A helical minibinder against an S-Ena type endospore appendage

A surface made of strands and loops poses a mixed chemical problem: a binder must cover its nonpolar side chains while compensating the polar groups beside them for the water they lose. Here that surface belongs to the S-Ena type endospore appendage of Neobacillus niacini, and the binder is a helical protein of 81 residues. All structures and binding effects described are computed, and none is measured.

Target sequence: MKVKKKKEKKKPSKTVVSSKICGNILLRDEVTIQEIWQNQISAKSIVDVSVFNSSRSLGEIFVIVNRKGKNPVSFTVPPGNTNSVSVDQVESITVNRMGEGIIEGRFCLDAHFVIFDRKDKK

Starting binder sequence: MIKELRKELYSFQKKYQDHKDEELKSMVIKVIQKASKIFDNLKNGDFEKHMNILESMKEDSEDNPELTELIKMILEFVKSQ

The predicted pose of the binder on its target:
Amino acid sequence: MKVKKKKEKKKPSKTVVSSKICGNILLRDEVTIQEIWQNQISAKSIVDVSVFNSSRSLGEIFVIVNRKGKNPVSFTVPPGNTNSVSVDQVESITVNRMGEGIIEGRFCLDAHFVIFDRKDKK
Amino acid sequence: MIKELRKELYSFQKKYQDHKDEELKSMVIKVIQKASKIFDNLKNGDFEKHMNILESMKEDSEDNPELTELIKMILEFVKSQ
Repeated sequence: MKVKKKKEKKKPSKTVVSSKICGNILLRDEVTIQEIWQNQISAKSIVDVSVFNSSRSLGEIFVIVNRKGKNPVSFTVPPGNTNSVSVDQVESITVNRMGEGIIEGRFCLDAHFVIFDRKDKK
Repeated sequence: MIKELRKELYSFQKKYQDHKDEELKSMVIKVIQKASKIFDNLKNGDFEKHMNILESMKEDSEDNPELTELIKMILEFVKSQ
């Protein structure tokens, strides 16, 4: 006698993995763009983006946050200032100078990934 | 000549950074990113994939003749190198 009428909707379990990445920005000579982060994980991401432009810089930093399936988010950071945003579905982040002046700065990124775990116990 | 193209890119960025047409603004941002990557890598030759993307964007930009012309100028300059 075989009866198998068990129908149950399982919610996928999810895990949030976080990482923090900080580094320097230096745009001089022939270099006008720097990619400060690229999402290499095929998971949904949220990134807290913080960019500091040194008061010694000779121009603004143009920050571009590329998103998967959405328009990018962009903003500028004047010398001596820090601007921060939280952006969803981040694919990559670049910084550009807006001219030929030397740009010095720093960035800090707090990346959060949502990973859906579909594995069963072995 | 590359300085003139870079100045055109900066001019486009400034003109469109607060533009209300989000699709056009997004295209301008992506052109700036790809062109900057191409120009920064002219000497080392590591730019072909960016050129391919920029060619595709030329077709997508048909609704904005000013942007299409900028893309053409960039592509023609790089191919002449």

Each trial makes replacements in the baseline, the best binder so far, which is carried forward unchanged unless a variant improves on it. Residues belong to the binder unless marked as the target's.

Trial 1 makes Ile2→Glu + Gln13→Ala + Gln17→Ser + Ser36→Ala. Gln13, in helix 1, lies against target Phe62 and Met98, while Ser36, in helix 2, meets target Ile33 and hydrogen-bonds to target Asn96. The others make little contact. The predicted interaction loses much strength against the baseline. No reliable binding arrangement emerges, so the cause is unclear.

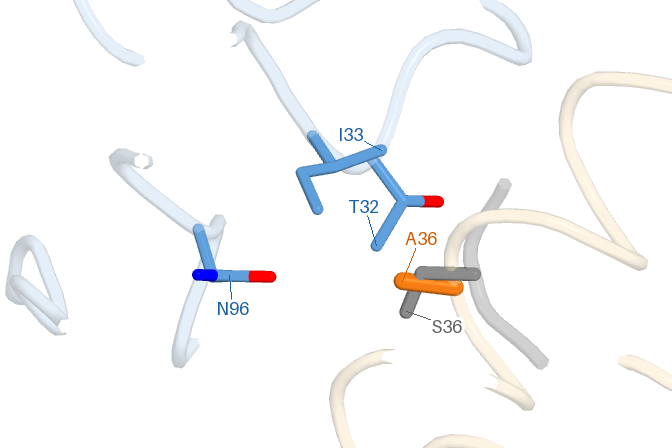
Ser36→Ala, with the old side chain gray, the new one orange, and target Thr32, Ile33 and Asn96 blue. Here and below, any dashes link polar atoms that lie close in one sampled model; only those that persist from model to model count as bonds in the text.

Trial 2 makes Lys14→Arg + Ile32→Val + Lys37→Phe. Lys14 has no steady partner, Ile32 grazes target Asn96, and Lys37 rests on target Ile33. For predicted binding, the combination is strongly beneficial, and it becomes the baseline. Arg14 hydrogen-bonds from helix 1 to the backbone of target Met98, Phe37 covers target Ile33 and Thr94, and Val32 stays marginal. The added packing and bonding plausibly outweigh the hydrogen bonds lost at Tyr10 and Ser36, though no replacement can be credited alone.

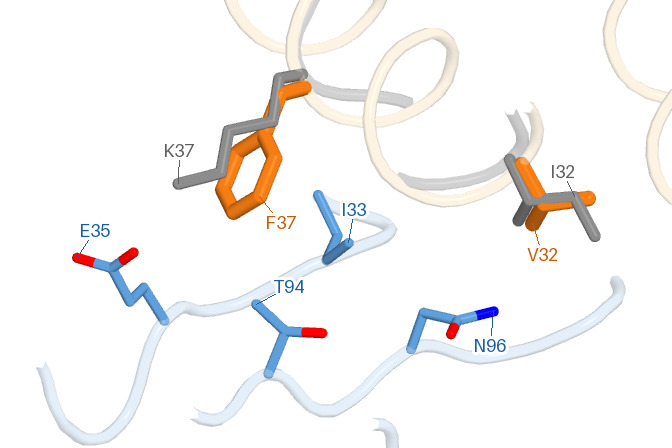
Lys37→Phe + Ile32→Val beside target Ile33, Glu35, Thr94 and Asn96.

Trial 3 makes Tyr10→Trp + Lys25→Leu + Gln33→His + Lys43→Gly. Tyr10 covers target Met98 and Gly99, and the lysines are peripheral. Gln33, in helix 2, lies against target Ile33 and Ile64 and hydrogen-bonds to target Asn66 and Thr94. Computed affinity turns out much lower. Trp10 adds contacts, but His33 loses the hydrogen bonds and the packing against target Ile64, perhaps because its ring cannot reproduce glutamine's geometry.

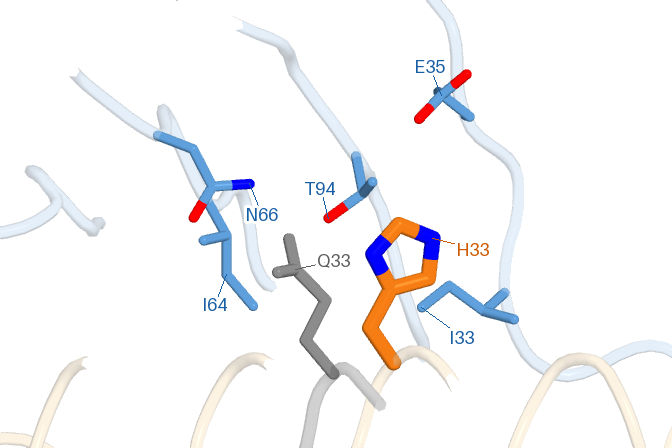
Gln33→His beside target Ile33, Ile64, Asn66 and Thr94.

Trial 4 makes Gln13→Ala + Ser36→Ala + Phe37→Tyr. Gln13 contacts target Phe62 and Met98, while Ser36 and Phe37 share target Ile33. The modelled interaction is far weaker than the baseline's. Ala36 keeps its packing, but Ala13 only grazes the target, and Tyr37 leaves target Thr94 and scarcely reaches target Ile33. Its added hydroxyl may be costly to bury there.

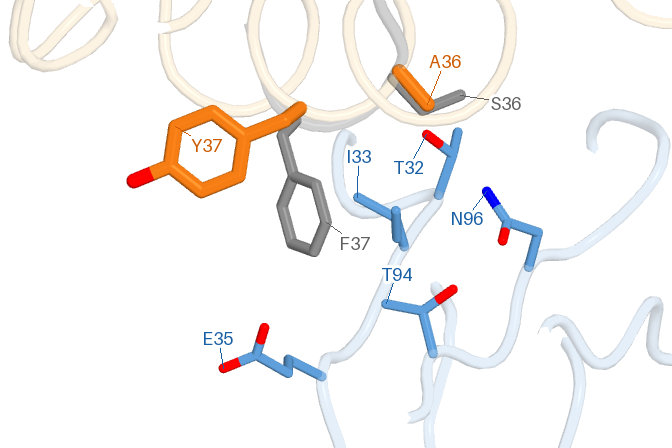
Ser36→Ala + Phe37→Tyr near target Ile33, Thr94 and Asn96.

Trial 5 makes Arg6→Trp + Tyr10→Phe + Gln33→Leu + Asp40→Ser. Alongside the Tyr10 and Gln33 contacts already described, Arg6 hydrogen-bonds to target Thr32, as does Asp40, which also bonds to the backbone of target Thr32 and Ile33. The set is predicted to be highly detrimental to binding. The binder has no dependable placement, plausibly because so many polar anchors change together.

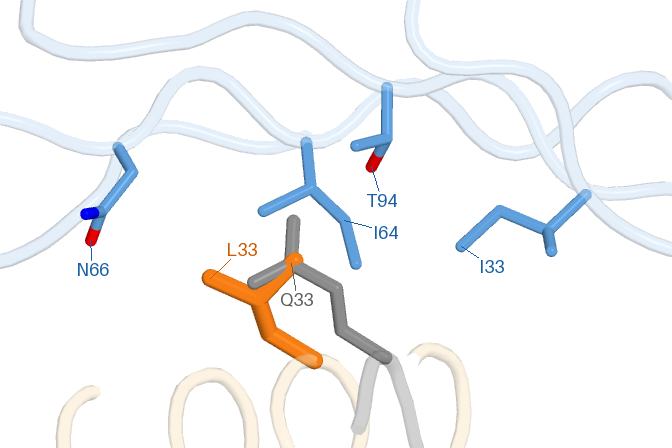
Gln33→Leu among target Ile33, Ile64, Asn66 and Thr94.

Trial 6 makes Glu22→Ser + Lys25→Met + Ile29→Leu + Lys49→Arg. In helix 2, Glu22 and Lys25 brush target Asn71 and Ser74 respectively, and Ile29 sits on target Phe62 and Ile64. Lys49, in helix 3, has no steady contact. Predicted affinity is essentially unchanged. Ser22 gains a hydrogen bond to target Asn71, while Leu29 keeps only target Ile64, so gain and loss may cancel.

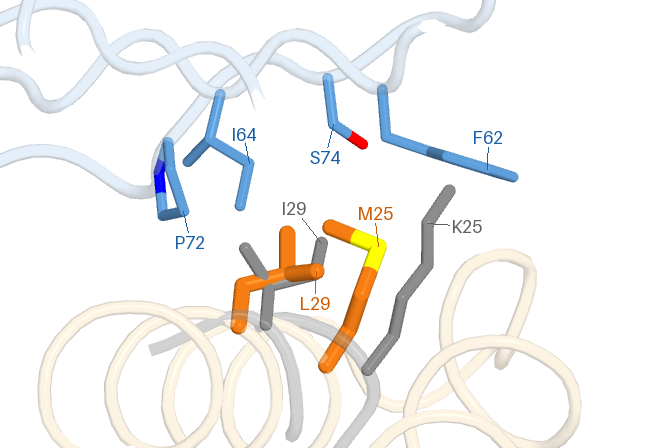
Ile29→Leu + Lys25→Met near target Phe62, Ile64, Pro72 and Ser74.

Trial 7 makes Glu22→Asp + Ser36→Thr + Lys43→Leu. Ser36 rests on target Ile33, while Glu22 and Lys43 skim target Asn71 and Glu30 respectively. The computed interaction loses strength against the baseline. Thr36 additionally reaches target Thr32, Asp22 remains marginal, and Leu43 loses touch. These small shifts do not clearly explain the result.

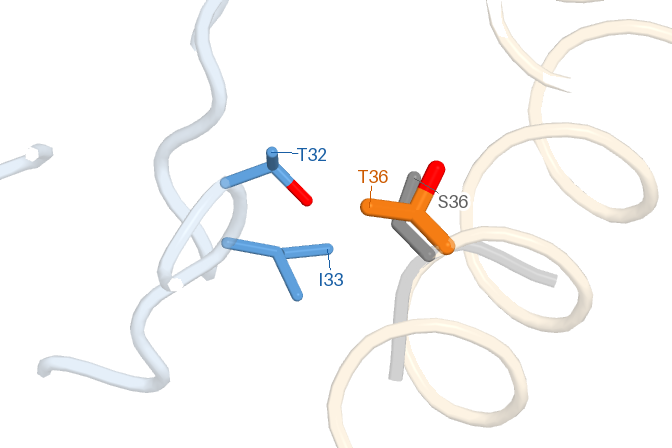
Ser36→Thr beside target Thr32 and Ile33.

Trial 8 makes Lys30→Gly + Gln33→Phe + Lys43→Met. Lys30 leans on target Pro72, Gln33 bonds to target Asn66 and Thr94, and Lys43 lies at the rim. For modelled binding, the change is very detrimental. No convincing complex results. Phenylalanine cannot supply glutamine's hydrogen bonds, and glycine may also loosen helix 2.

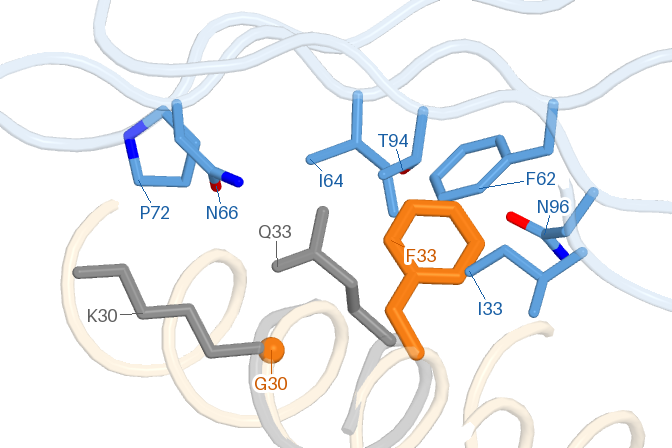
Gln33→Phe + Lys30→Gly, laid onto the earlier design's pose, near target Ile64, Asn66, Pro72 and Thr94.

Trial 9 makes Lys3→Leu + Gln33→Arg + Asp40→Arg + Lys43→Glu. Lys3 and Lys43 graze target Glu100 and Glu30 respectively, whereas Gln33 and Asp40 are hydrogen-bonded into the site. Expected affinity turns out far lower. The binder's position is uncertain, but arginine is plausibly too long at either position, and its side chain cannot accept hydrogen bonds as aspartate does.

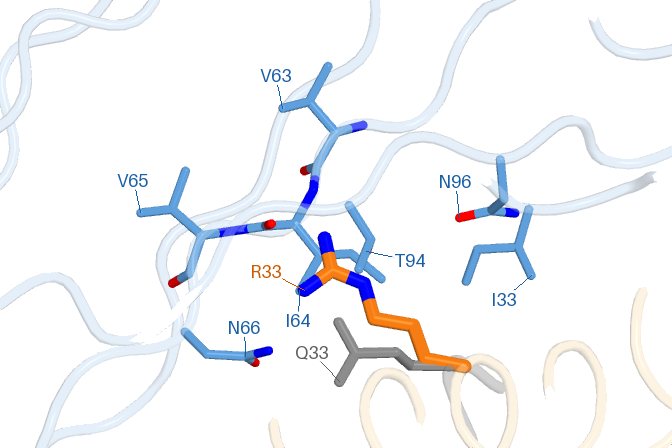
Gln33→Arg, laid onto the earlier design's pose, near target Ile64, Asn66 and Thr94.

Trial 10 makes Tyr10→Thr + Gln13→Ala + Ser26→Gly + Gln33→Glu. Tyr10 and Gln13 share target Met98, Ser26 meets target Asn71 and Pro72, and Gln33 bonds to target Asn66 and Thr94. The predicted interaction roughly keeps the baseline's strength, and the variant is not retained. The smaller residues lose packing, but Glu33, shaped like glutamine, preserves the hydrogen bonds. A new salt bridge from Arg14 to target Glu60 may help offset the losses.

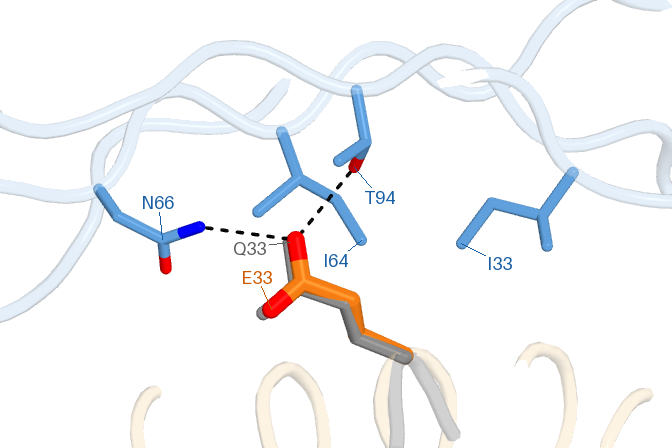
Gln33→Glu beside target Ile33, Ile64, Asn66 and Thr94.

Trial 11 makes Lys3→Tyr + Arg14→Lys + Ser36→Glu + Phe37→Val. Lys3 is peripheral, Arg14 holds the backbone of target Met98, and Ser36 and Phe37 cover target Ile33. The combination is strongly detrimental to computed binding. No trustworthy arrangement is found. Giving up arginine and the aromatic ring may undo earlier gains, and glutamate may crowd position 36.

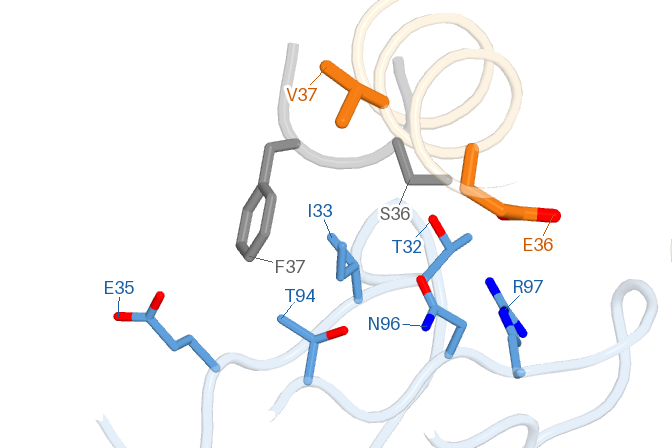
Ser36→Glu + Phe37→Val near target Ile33, Glu35, Thr94 and Asn96.

Trial 12 makes Arg6→Phe + Glu23→His + Ser26→Arg. Arg6 bonds to target Thr32, Glu23 has no steady partner, and Ser26 adjoins the target loop at Asn71 and Pro72. Modelled affinity comes out much lower. The complex is too uncertain to read, leaving the lost hydrogen bond and crowding of that loop as possible causes.

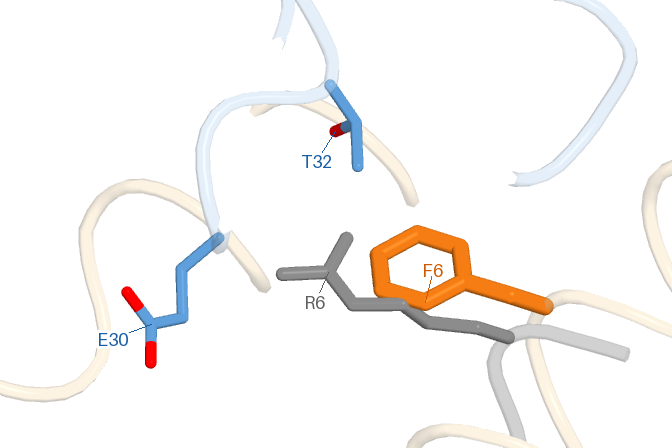
Arg6→Phe beside target Glu30 and Thr32.

Trial 13 makes Leu9→Val + Gln17→Ala + Lys30→Arg + Gln33→Glu. Leu9 and Gln17 make little or no contact, Lys30 rests on target Pro72, and Gln33 bonds to target Asn66 and Thr94. The predicted interaction gains strength, and this variant becomes the baseline. Glu33 keeps glutamine's contacts, Arg30 only skims the target, and Val9 and Ala17 stay clear. Ile29 regains target Pro72 and Ser36 its bond to target Asn96, suggesting better seating, though no single replacement is isolated as the cause.

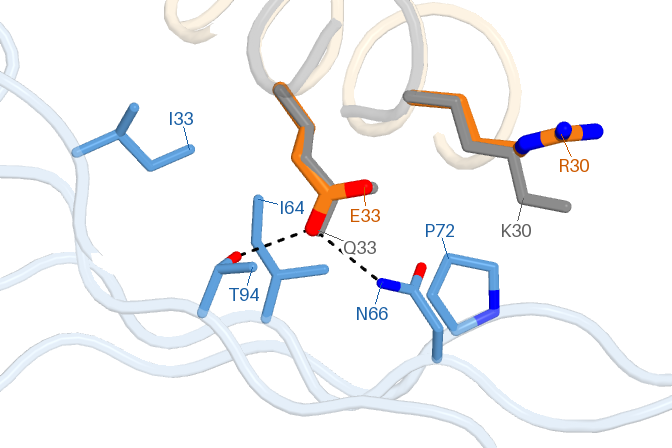
Gln33→Glu + Lys30→Arg near target Ile64, Asn66, Pro72 and Thr94.

Trial 14 makes Tyr10→Pro + Gln13→Ala + Phe37→Leu + Asp46→Asn. Tyr10 and Gln13 lie against target Met98, Phe37 spans target Ile33, Glu35 and Thr94, and Asp46 sits unengaged in a loop. For expected binding, the set is highly detrimental. Pro10 and Ala13 cover less, Leu37 keeps only target Ile33, and Glu33 loses packing. Despite new contacts from Arg6 and Arg14, thinner coverage and a proline within helix 1 probably dominate.

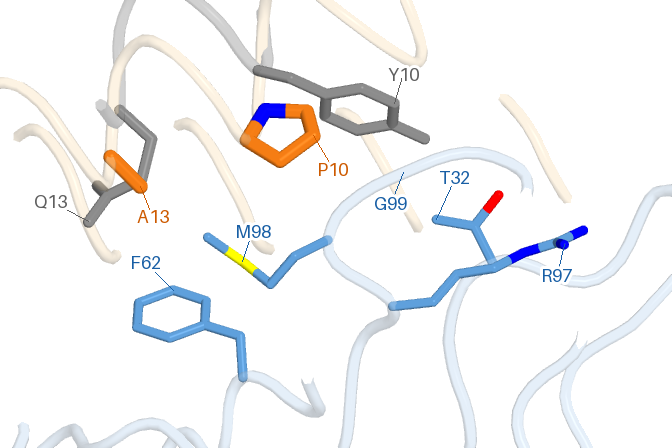
Tyr10→Pro + Gln13→Ala near target Phe62, Met98 and Gly99.

Trial 15 makes Glu23→Ile + Glu33→Leu + Phe37→His + Asp40→Asn. Glu23 brushes target Asn71, while the other three surround target Ile33, with Glu33 and Asp40 supplying hydrogen bonds to the site. Computed affinity turns out far lower. No clear binding mode appears. As in trial 5, leucine at 33 accompanies the loss of Asp40, and either could disrupt the polar anchoring.

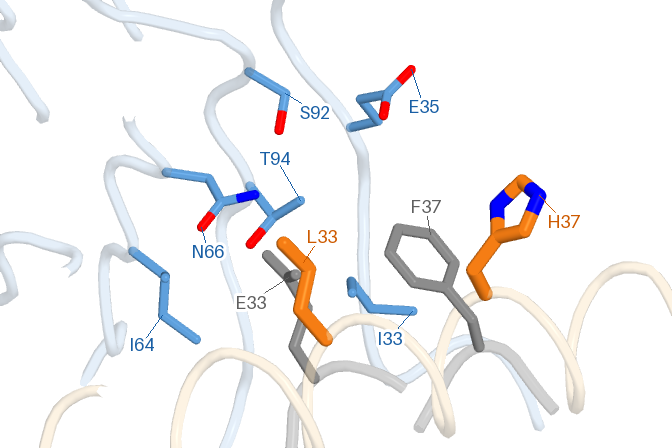
Glu33→Leu + Phe37→His near target Ile33, Glu35, Asn66 and Thr94.

Trial 16 makes Tyr10→Val + Ser26→Tyr + Glu33→Ser + Ser36→Arg. Tyr10 covers target Met98 and Gly99, Ser26 bonds to target Asn71, Glu33 to target Asn66 and Thr94, and Ser36 to target Asn96. The modelled interaction weakens greatly against the baseline. The binder cannot be placed reliably. Serine may be too short at 33, and the bulky newcomers may not fit at 26 and 36.

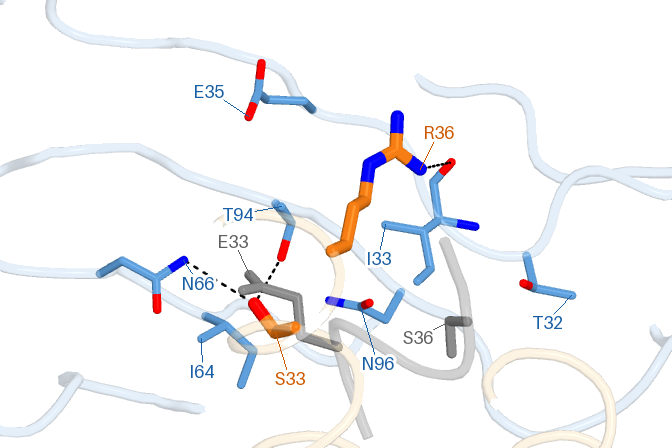
Glu33→Ser + Ser36→Arg near target Ile33, Asn66, Thr94 and Asn96.

Trial 17 makes Tyr10→Asp + Ser26→Gly + Asn44→Ser. Tyr10 and Ser26 engage the target loops at Met98 and Asn71 respectively, while Asn44 has no steady contact. The change is detrimental to predicted binding. Asp10 bonds to the backbone of target Gly99, but Gly26 loses serine's hydrogen bond and Glu33 leaves target Ile33. The lost bond may matter, since Gly26 is tolerated in trial 10, whose baseline lacks it.

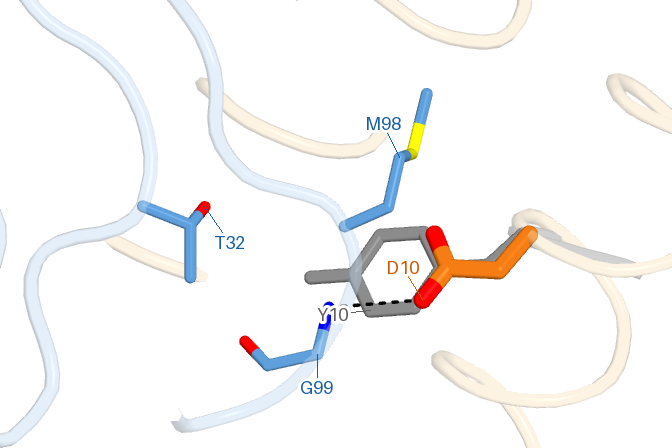
Tyr10→Asp beside target Thr32, Met98 and Gly99.

The best design overall comes from trial 13 and is predicted to bind far better than the start. It carries Leu9→Val + Lys14→Arg + Gln17→Ala + Lys30→Arg + Ile32→Val + Gln33→Glu + Lys37→Phe.

Final binder sequence: MIKELRKEVYSFQRKYADHKDEELKSMVIRVVEKASFIFDNLKNGDFEKHMNILESMKEDSEDNPELTELIKMILEFVKSQ

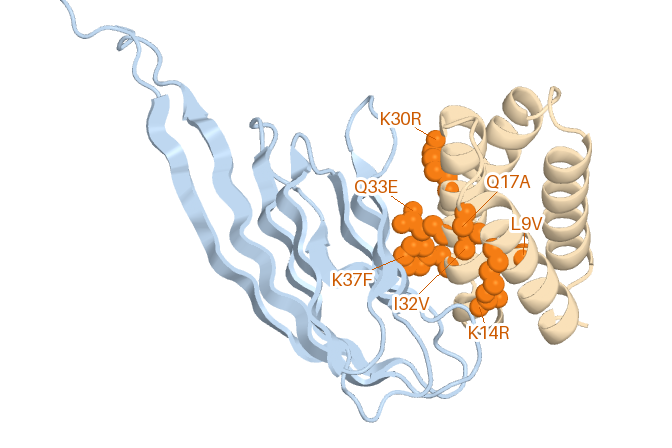
The final complex, with the target pale blue, the binder pale orange, and side chains that differ from the start as orange spheres.

The predictions favor a binder whose helix 2 combines nonpolar cover with well-placed hydrogen bonds. Position 33 suits glutamate or glutamine, reaching target Asn66 and Thr94, while Asp40 holds the target backbone at Thr32 and Ile33. Phenylalanine at 37 covers target Ile33, an aliphatic residue at 29 covers target Ile64, and small serines at 26 and 36 bond to target Asn71 and Asn96. On helix 1, Arg6 bonds to target Thr32, and Tyr10, Gln13 and Arg14 gather around target Met98, although smaller residues at 10 and 13 are tolerated in one combination.

Because replacements always come in groups, these preferences are inferences. Within that limit, the predictions argue against aromatic, aliphatic, basic or short side chains at 33, bulk at 26 or 36, proline within helix 1, and giving up Arg6, Phe37 or Asp40.